Designing a minibinder against the DUF2267 protein of Carbonactinospora thermoautotrophica

The target is a DUF2267 domain-containing protein from Carbonactinospora thermoautotrophica, possibly just one domain of it. The site lies mainly on helices near its N-terminus, where aromatic side chains sit among acidic ones. The binder is a 92-residue minibinder that meets this surface with helices 2 and 3. All structures and binding changes described here are computational predictions, not experimental observations.

Target sequence: MEYFDFVQRVARRTGLDFDSAEGVAVATLRTLADRLSPQEARQLLAQLPGELRGSVPVTRGVNPLDPQAFVCQVAETEHADRETAREHVQAVFTVVRETVSESEMAEVFEALGQEWTDLLGWRAKPHLG

Starting binder: MIEQAERDVGIIRRLVERAVRLVERGGPGDFAEIHRLLREIQRYIDEVAAIAAELRGDPEVAERRRRVKDSAMPLFYTFKAVKHRLEALERQ

Predicted complex (target, then binder):
């Protein structure tokens, strides 16, 4: 997916103008990169448009954030209330899922854990051996 | 309508060039006009993005759609640079 299309899909899902939608995408992806290990973050960003990779540093990990703390950090970055930030996070993750491979998205879900299911609206695929 | 998006890119270019000239002068008397131009540019960018999304997958306009997006991207970056510069000027 190209950069312009990625940002436009975020804009459509959030009702934001194109510039604000880019800011929302970057804020969420930066927070996600901090939540993931450096290797996990690099793998995810490799499947996203290159223009977004330039805005999302992977130089230092931060504490593992649970879903609530993640949304709070995004809210602080955007200067928005938590409900608004939650909707933005959901929109960005939906567009990420539409952009990256199913296997990469499954790896991200495994790295985050099942407690993220309510926020992100997906389930891990059952393993049957 | 691909023709409308092509016209919009032309409008964005002219508005961006005008906004650049004003912000480079840096006069506080121009700040309101620069803000007005930036709002207008944003509306046209949003329209171009919406048209490009509507036309996704249409083979008859695929090349024109690509050219519209490629033309709009550097204008969007310049638009952001103008916003940043104006904010810096207003803080002084």
């Amino acid at each position: 997916m190209e950069y312009f299309d990625f940002v436009q899909r975020v804009a459509r899902r959030t009702g934001l103008d194109f510039d604000s939608a880019e800011g929302v995408a970057v804020a969420t992806l930066r927070t996600l990169a901090d939540r993931l290990s450096p290797q996990e973050a690099r793998q995810l960003l490799a499947q996203l448009p290159g223009e977004l990779r330039g805005s999302v540093p992977v130089t230092r990990g931060v504490n593992p954030l649970d879903p609530q703390a993640f949304v709070c950090q995004v809210a602080e970055t955007e200067h928005a209330d938590r409900e608004t930030a939650r909707e933005h996070v959901q929109a960005v993750f939906t567009v990420v899922r539409e952009t990256v491979s199913e296997s990469e998205m499954a790896e991200v879900f495994e790295a985050l854990g099942q407690e993220w299911t309510d926020l992100l609206g997906w389930r891990a695929k059952p393993h049957l051996g | 309508m691909i023709e409308q998006a092509e016209r919009d890119v032309g409008i964005i270019r002219r508005l961006v060039e005008r906004a650049v000239r004003l912000v480079e002068r840096g006069g506080p008397g121009d700040f309101a006009e620069i803000h007005r131009l930036l709002r207008e540019i944003q509306r046209y960018i949003d329209e171009v993005a919406a048209i490009a999304a509507e036309l996704r997958g249409d083979p008859e306009v695929a090349e024109r759609r690509r050219r519209v997006k490629d033309s709009a991207m550097p204008l969007f970056y310049t638009f952001k640079a103008v916003k940043h510069r104006l904010e810096a000027l207003e803080r002084q």

Each round makes substitutions in the incumbent, the best design so far, and is judged against it.

Round 1. Q42K and I45T change binder helix 2, where Q42 rests against target D17 and I45 against target F18. The pair is predicted to impair binding, and the starting design stays. The model cannot place the variant reliably. A smaller, polar threonine may cover F18 poorly, but either substitution could be responsible.

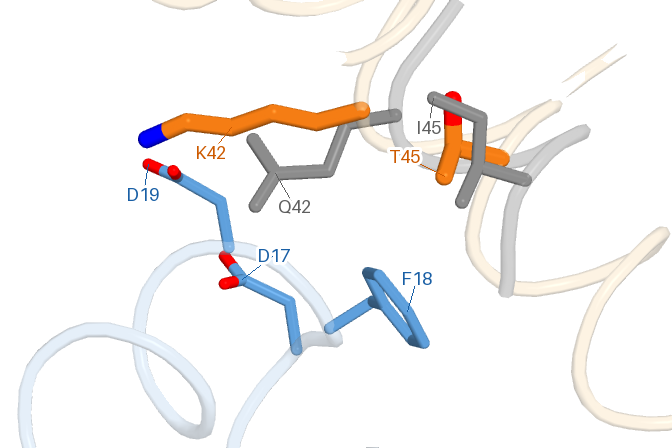
Q42K and I45T near target D17, F18 and D19, with old side chains in gray, new ones in orange and target residues in blue. Here and below, any dashes link polar atoms that lie close in one sampled model; a bond that most other predictions lack is treated as absent in the text.

Round 2. F79W enlarges a helix 3 ring that lies against target D19. Binding is predicted to strengthen greatly, and this design becomes the incumbent. W79 still lies on D19, while binder K80 gains a salt bridge to D19, M73 reaches target F18, and Q42 trades packing for a hydrogen bond to target D17. The broader ring may seat the helix better, though its own contacts do not explain so large a gain.

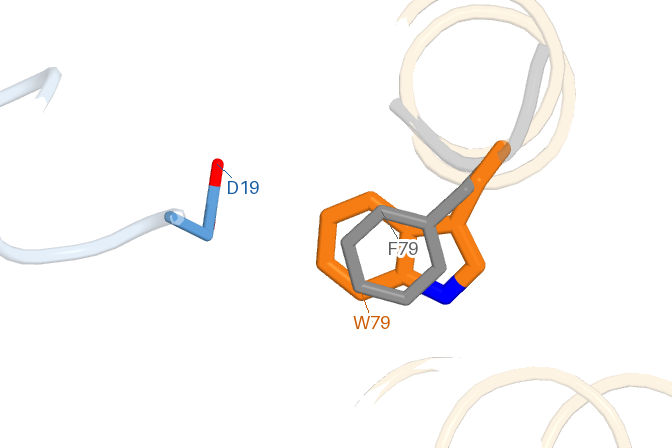
F79W beside target D19.

Round 3. K69R alters a helix 3 lysine that forms salt bridges with target E2 and D5 and leans on target F4. The variant comes out far behind in the prediction and is dropped. R69 touches E2 and F4 but makes neither bridge, the binder shifts, and its K80 loses the bridge to D19. Charge alone seems insufficient, perhaps because arginine's broad tip fits badly here.

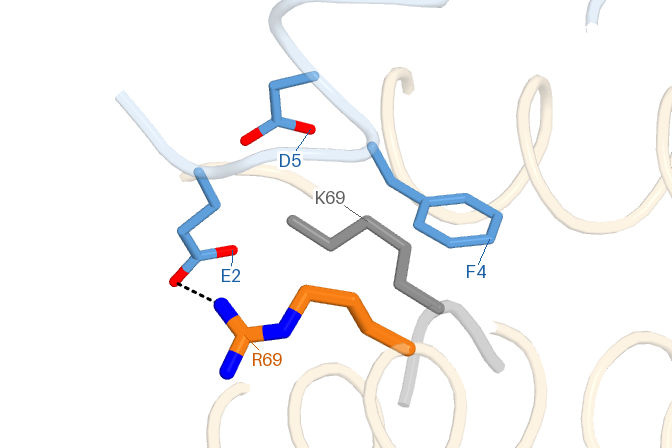
K69R among target E2, F4 and D5.

Round 4. R66Q and F76Y both fall on helix 3, where R66 has no lasting target contact and F76 lies across target F18, D19 and E22. Together they are predicted to improve binding, and both are carried forward. Q66 hydrogen-bonds to target E2, and Y76 keeps the ring's packing while adding a hydrogen bond to D19. Binder Y77 now meets target E51, although K80 gives up its D19 bridge. Either new hydrogen bond could account for the gain.

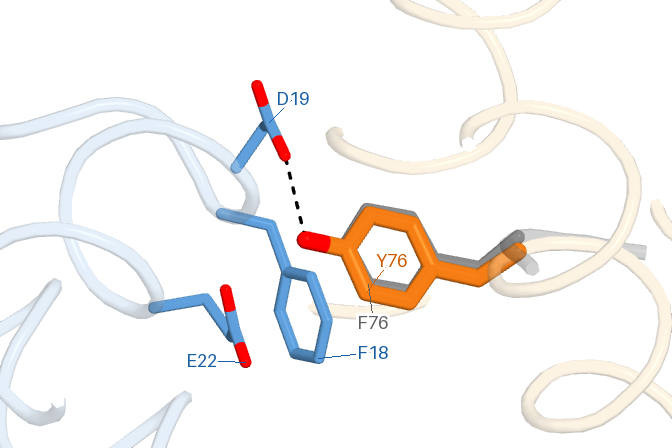
F76Y with target F18, D19 and E22.

Round 5. A53V adds bulk to a helix 2 alanine that sits against target Q8. The design is much less likely to bind, by the model, so alanine stays. V53 still touches Q8, but contacts rearrange: binder A52 and K69 lose their packing on target F4, while A72 gains it. A branched side chain probably crowds this close approach.

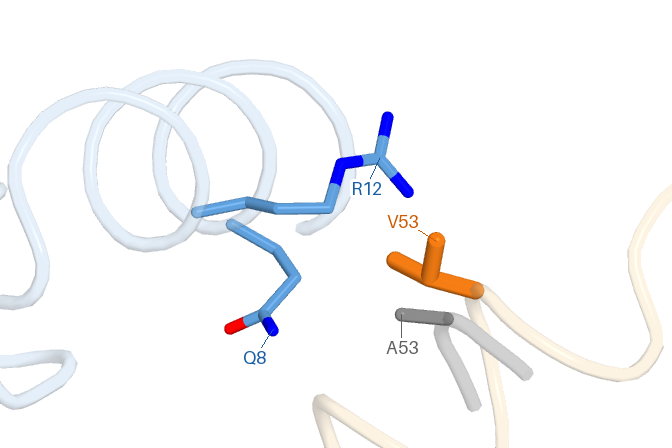
A53V near target Q8 and R12.

Round 6. I45L swaps the helix 2 isoleucine on target F18 for its isomer. The result is expected to be a far weaker binder and is set aside. No dependable bound arrangement emerges, so there are no contacts to explain it. Since leucine is similarly hydrophobic, isoleucine's shape may be what matters.

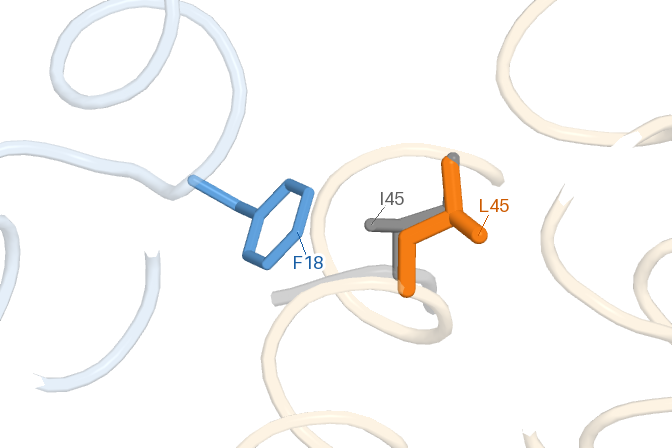
I45L beside target F18.

Round 7. M73I and Y76G change the middle of helix 3. M73 covers target Y3, F4 and F18, while Y76 spans F18, D19 and E22 and hydrogen-bonds to D19. The combination is predicted to weaken binding severely, and the incumbent holds. The variant's placement is uncertain. Glycine removes the ring and tends to destabilize helices, and isoleucine has less reach than methionine, but their effects cannot be separated.

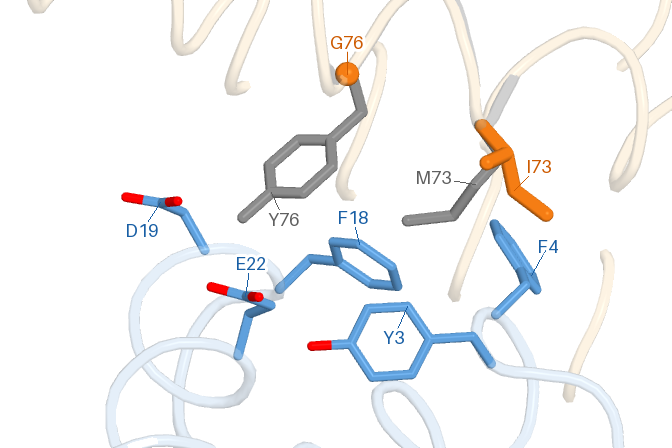
M73I and Y76G, overlaid on the earlier design's pose, with target Y3, F4, F18, D19 and E22.

Round 8. K83R replaces a helix 3 lysine that forms a salt bridge with target D19. Predicted binding is essentially unchanged, and the lysine is kept. R83 makes the same bridge, while binder Y77 slips off target E51. This position apparently accepts either positive side chain.

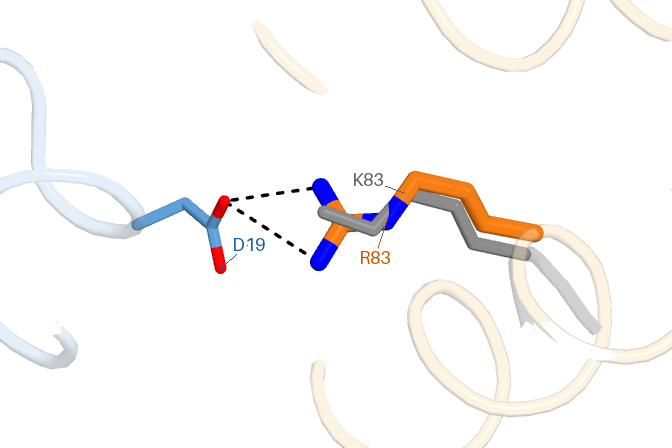
K83R beside target D19.

Round 9. M73A shortens the binder methionine that covers target Y3, F4 and F18. By the model, this variant is far less likely to bind, and it goes no further. A73 only grazes F4. Binder A72 moves onto F4 and Y76 onto Y3, evidently without making up the loss. The aromatic cluster seems to need a long side chain across it.

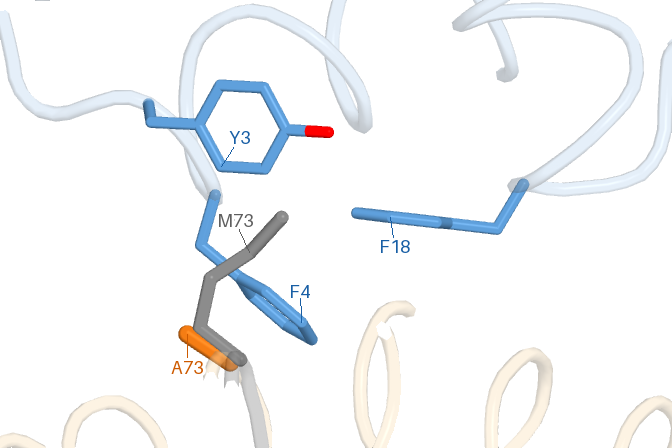
M73A facing target Y3, F4 and F18.

Round 10. A72T and Y76A change a helix 3 alanine that just brushes target F4 and the tyrosine on target F18, D19 and E22. The prediction puts the pair far behind, leaving the incumbent in place. The model finds no trustworthy way to dock it. As in round 7, losing the ring is a plausible cause, but crowding by T72 cannot be excluded.

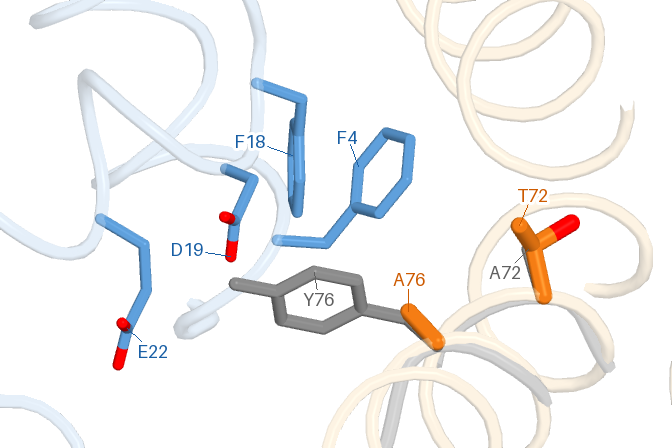
Y76A and A72T, overlaid on the earlier design's pose, with target F4, F18, D19 and E22.

Round 11. M73K and Y77R put positive charges on helix 3, where M73 covers target Y3, F4 and F18, and Y77 touches Y3 and E51. This design is expected to be a weaker binder and is not kept. K73 forms salt bridges with target E2 and E51 and stays on Y3 but leaves F4 and F18, while R77 finds no stable partner. The new bridges probably do not repay the lost aromatic packing.

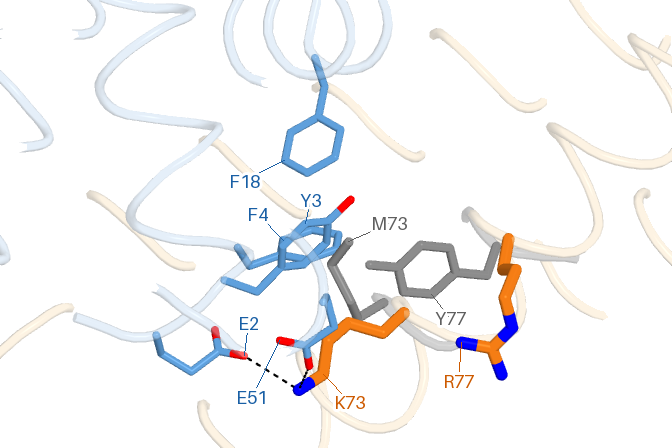
M73K and Y77R with target E2, Y3, F4, F18 and E51.

Round 12. K83A trims the binder lysine paired with target D19. The substitution is predicted to impair binding, so K83 remains. A83 makes no lasting contact with the target. Given that arginine is tolerated, the likely requirement is a positive charge that reaches D19.

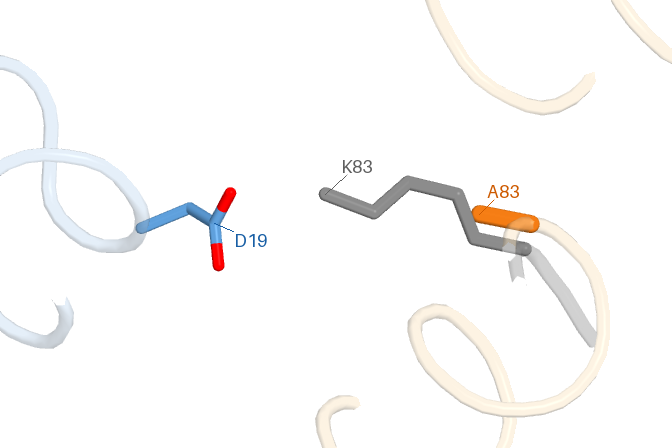
K83A near target D19.

Round 13. Q42M replaces a helix 2 glutamine that by now only skims target D17 and D19. The variant comes out ahead in the prediction and takes over as incumbent. M42 lies against D17, F18 and D19. Binder Y76 adds a hydrogen bond to target E22, and A49 and A72 settle on Q8 and F4 respectively, while A52 leaves F4 and Y77 loosens from E51. The flexible, nonpolar chain probably helps enclose F18.

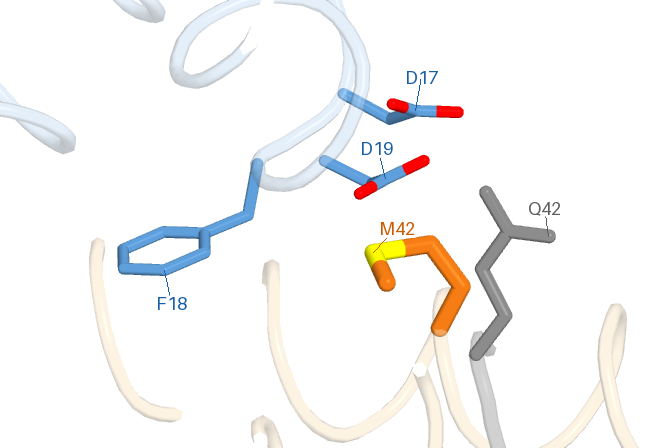
Q42M against target D17, F18 and D19.

Round 14. Y77R is now made alone, at a helix 3 tyrosine in faint contact with target Y3, E22 and E51. Predicted binding stays about level, and the incumbent keeps its place. R77 bridges to E51 and binder K80 regains D19, but M73 loses target F18, so the changes may cancel. This points to M73K as the cause in round 11, although the background differs.

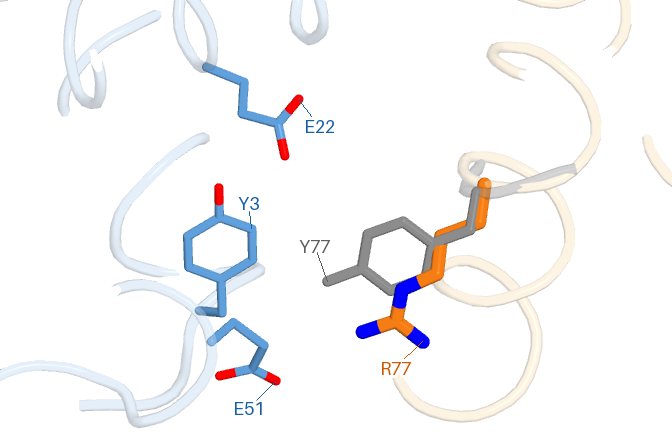
Y77R near target Y3, E22 and E51.

Round 15. K80A removes the helix 3 lysine that forms a salt bridge with target E22. Binding is predicted to weaken, and the substitution is discarded. A80 has no persistent contact, and binder K83 also loses its bridge to target D19. K80 may both pair with E22 and help hold this stretch of helix against the target.

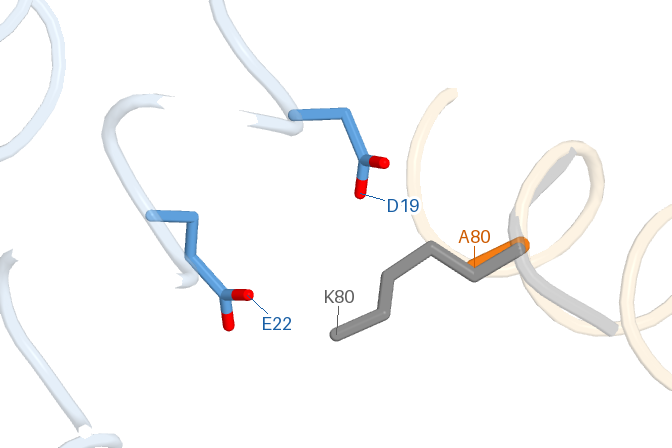
K80A near target D19 and E22.

Round 16. K69I puts a nonpolar residue where the binder's lysine bridges target E2 and D5 and lies on F4. The variant is less likely to bind, by the model, and lysine is retained. I69 keeps the F4 contact without the bridges; binder M73 also loses target F18, and Y76 its hydrogen bond to E22. As in round 3, touching F4 seems not to be enough.

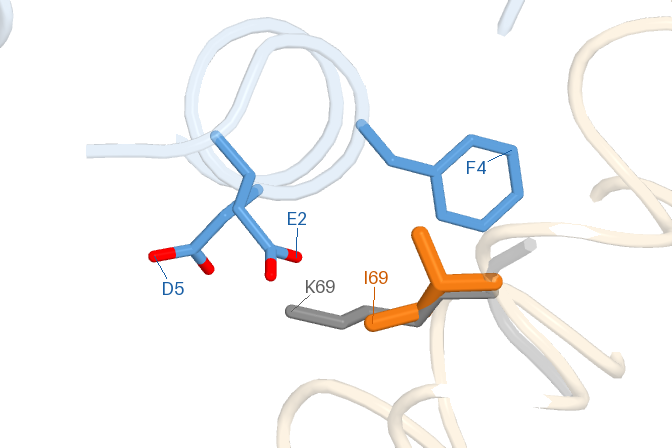
K69I among target E2, F4 and D5.

The best design overall is that of round 13, carrying Q42M, R66Q, F76Y and F79W. It is expected to be a much stronger binder than the start, and its interface is modelled with confidence.

Final binder: MIEQAERDVGIIRRLVERAVRLVERGGPGDFAEIHRLLREIMRYIDEVAAIAAELRGDPEVAERRQRVKDSAMPLYYTWKAVKHRLEALERQ

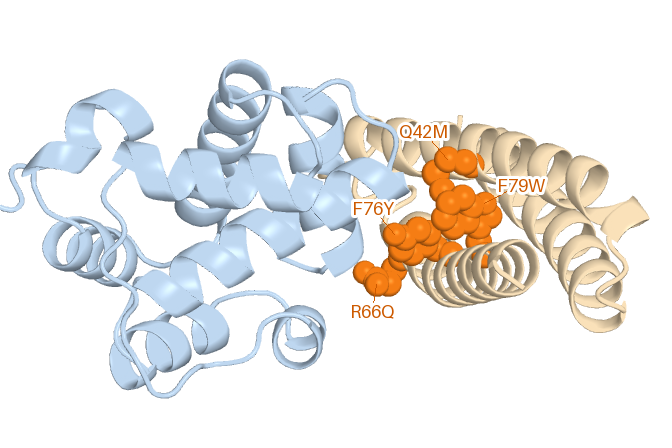
The final complex, with the target in pale blue, the binder in pale orange and side chains that differ from the start as orange spheres.

The predictions favor a binder that covers target Y3, F4 and F18 with well-fitted nonpolar side chains: methionine at binder positions 42 and 73, isoleucine at 45, and small alanines at 49, 53 and 72, of which only 53 is tested alone. Over target D19 they favor tryptophan at 79 and tyrosine at 76, the latter supported only jointly with Q66, which bonds to target E2. The surrounding acids call for lysine at 69 for E2 and D5, lysine at 80 for E22, and lysine or arginine at 83 for D19. Position 77 takes tyrosine or arginine.

The predictions disfavor leucine at 45, valine at 53, arginine or isoleucine at 69, and alanine at 73, 80 or 83. Removing the ring at 76 or trading the aromatic packing at 73 for salt bridges also looks costly, though that evidence comes from paired substitutions.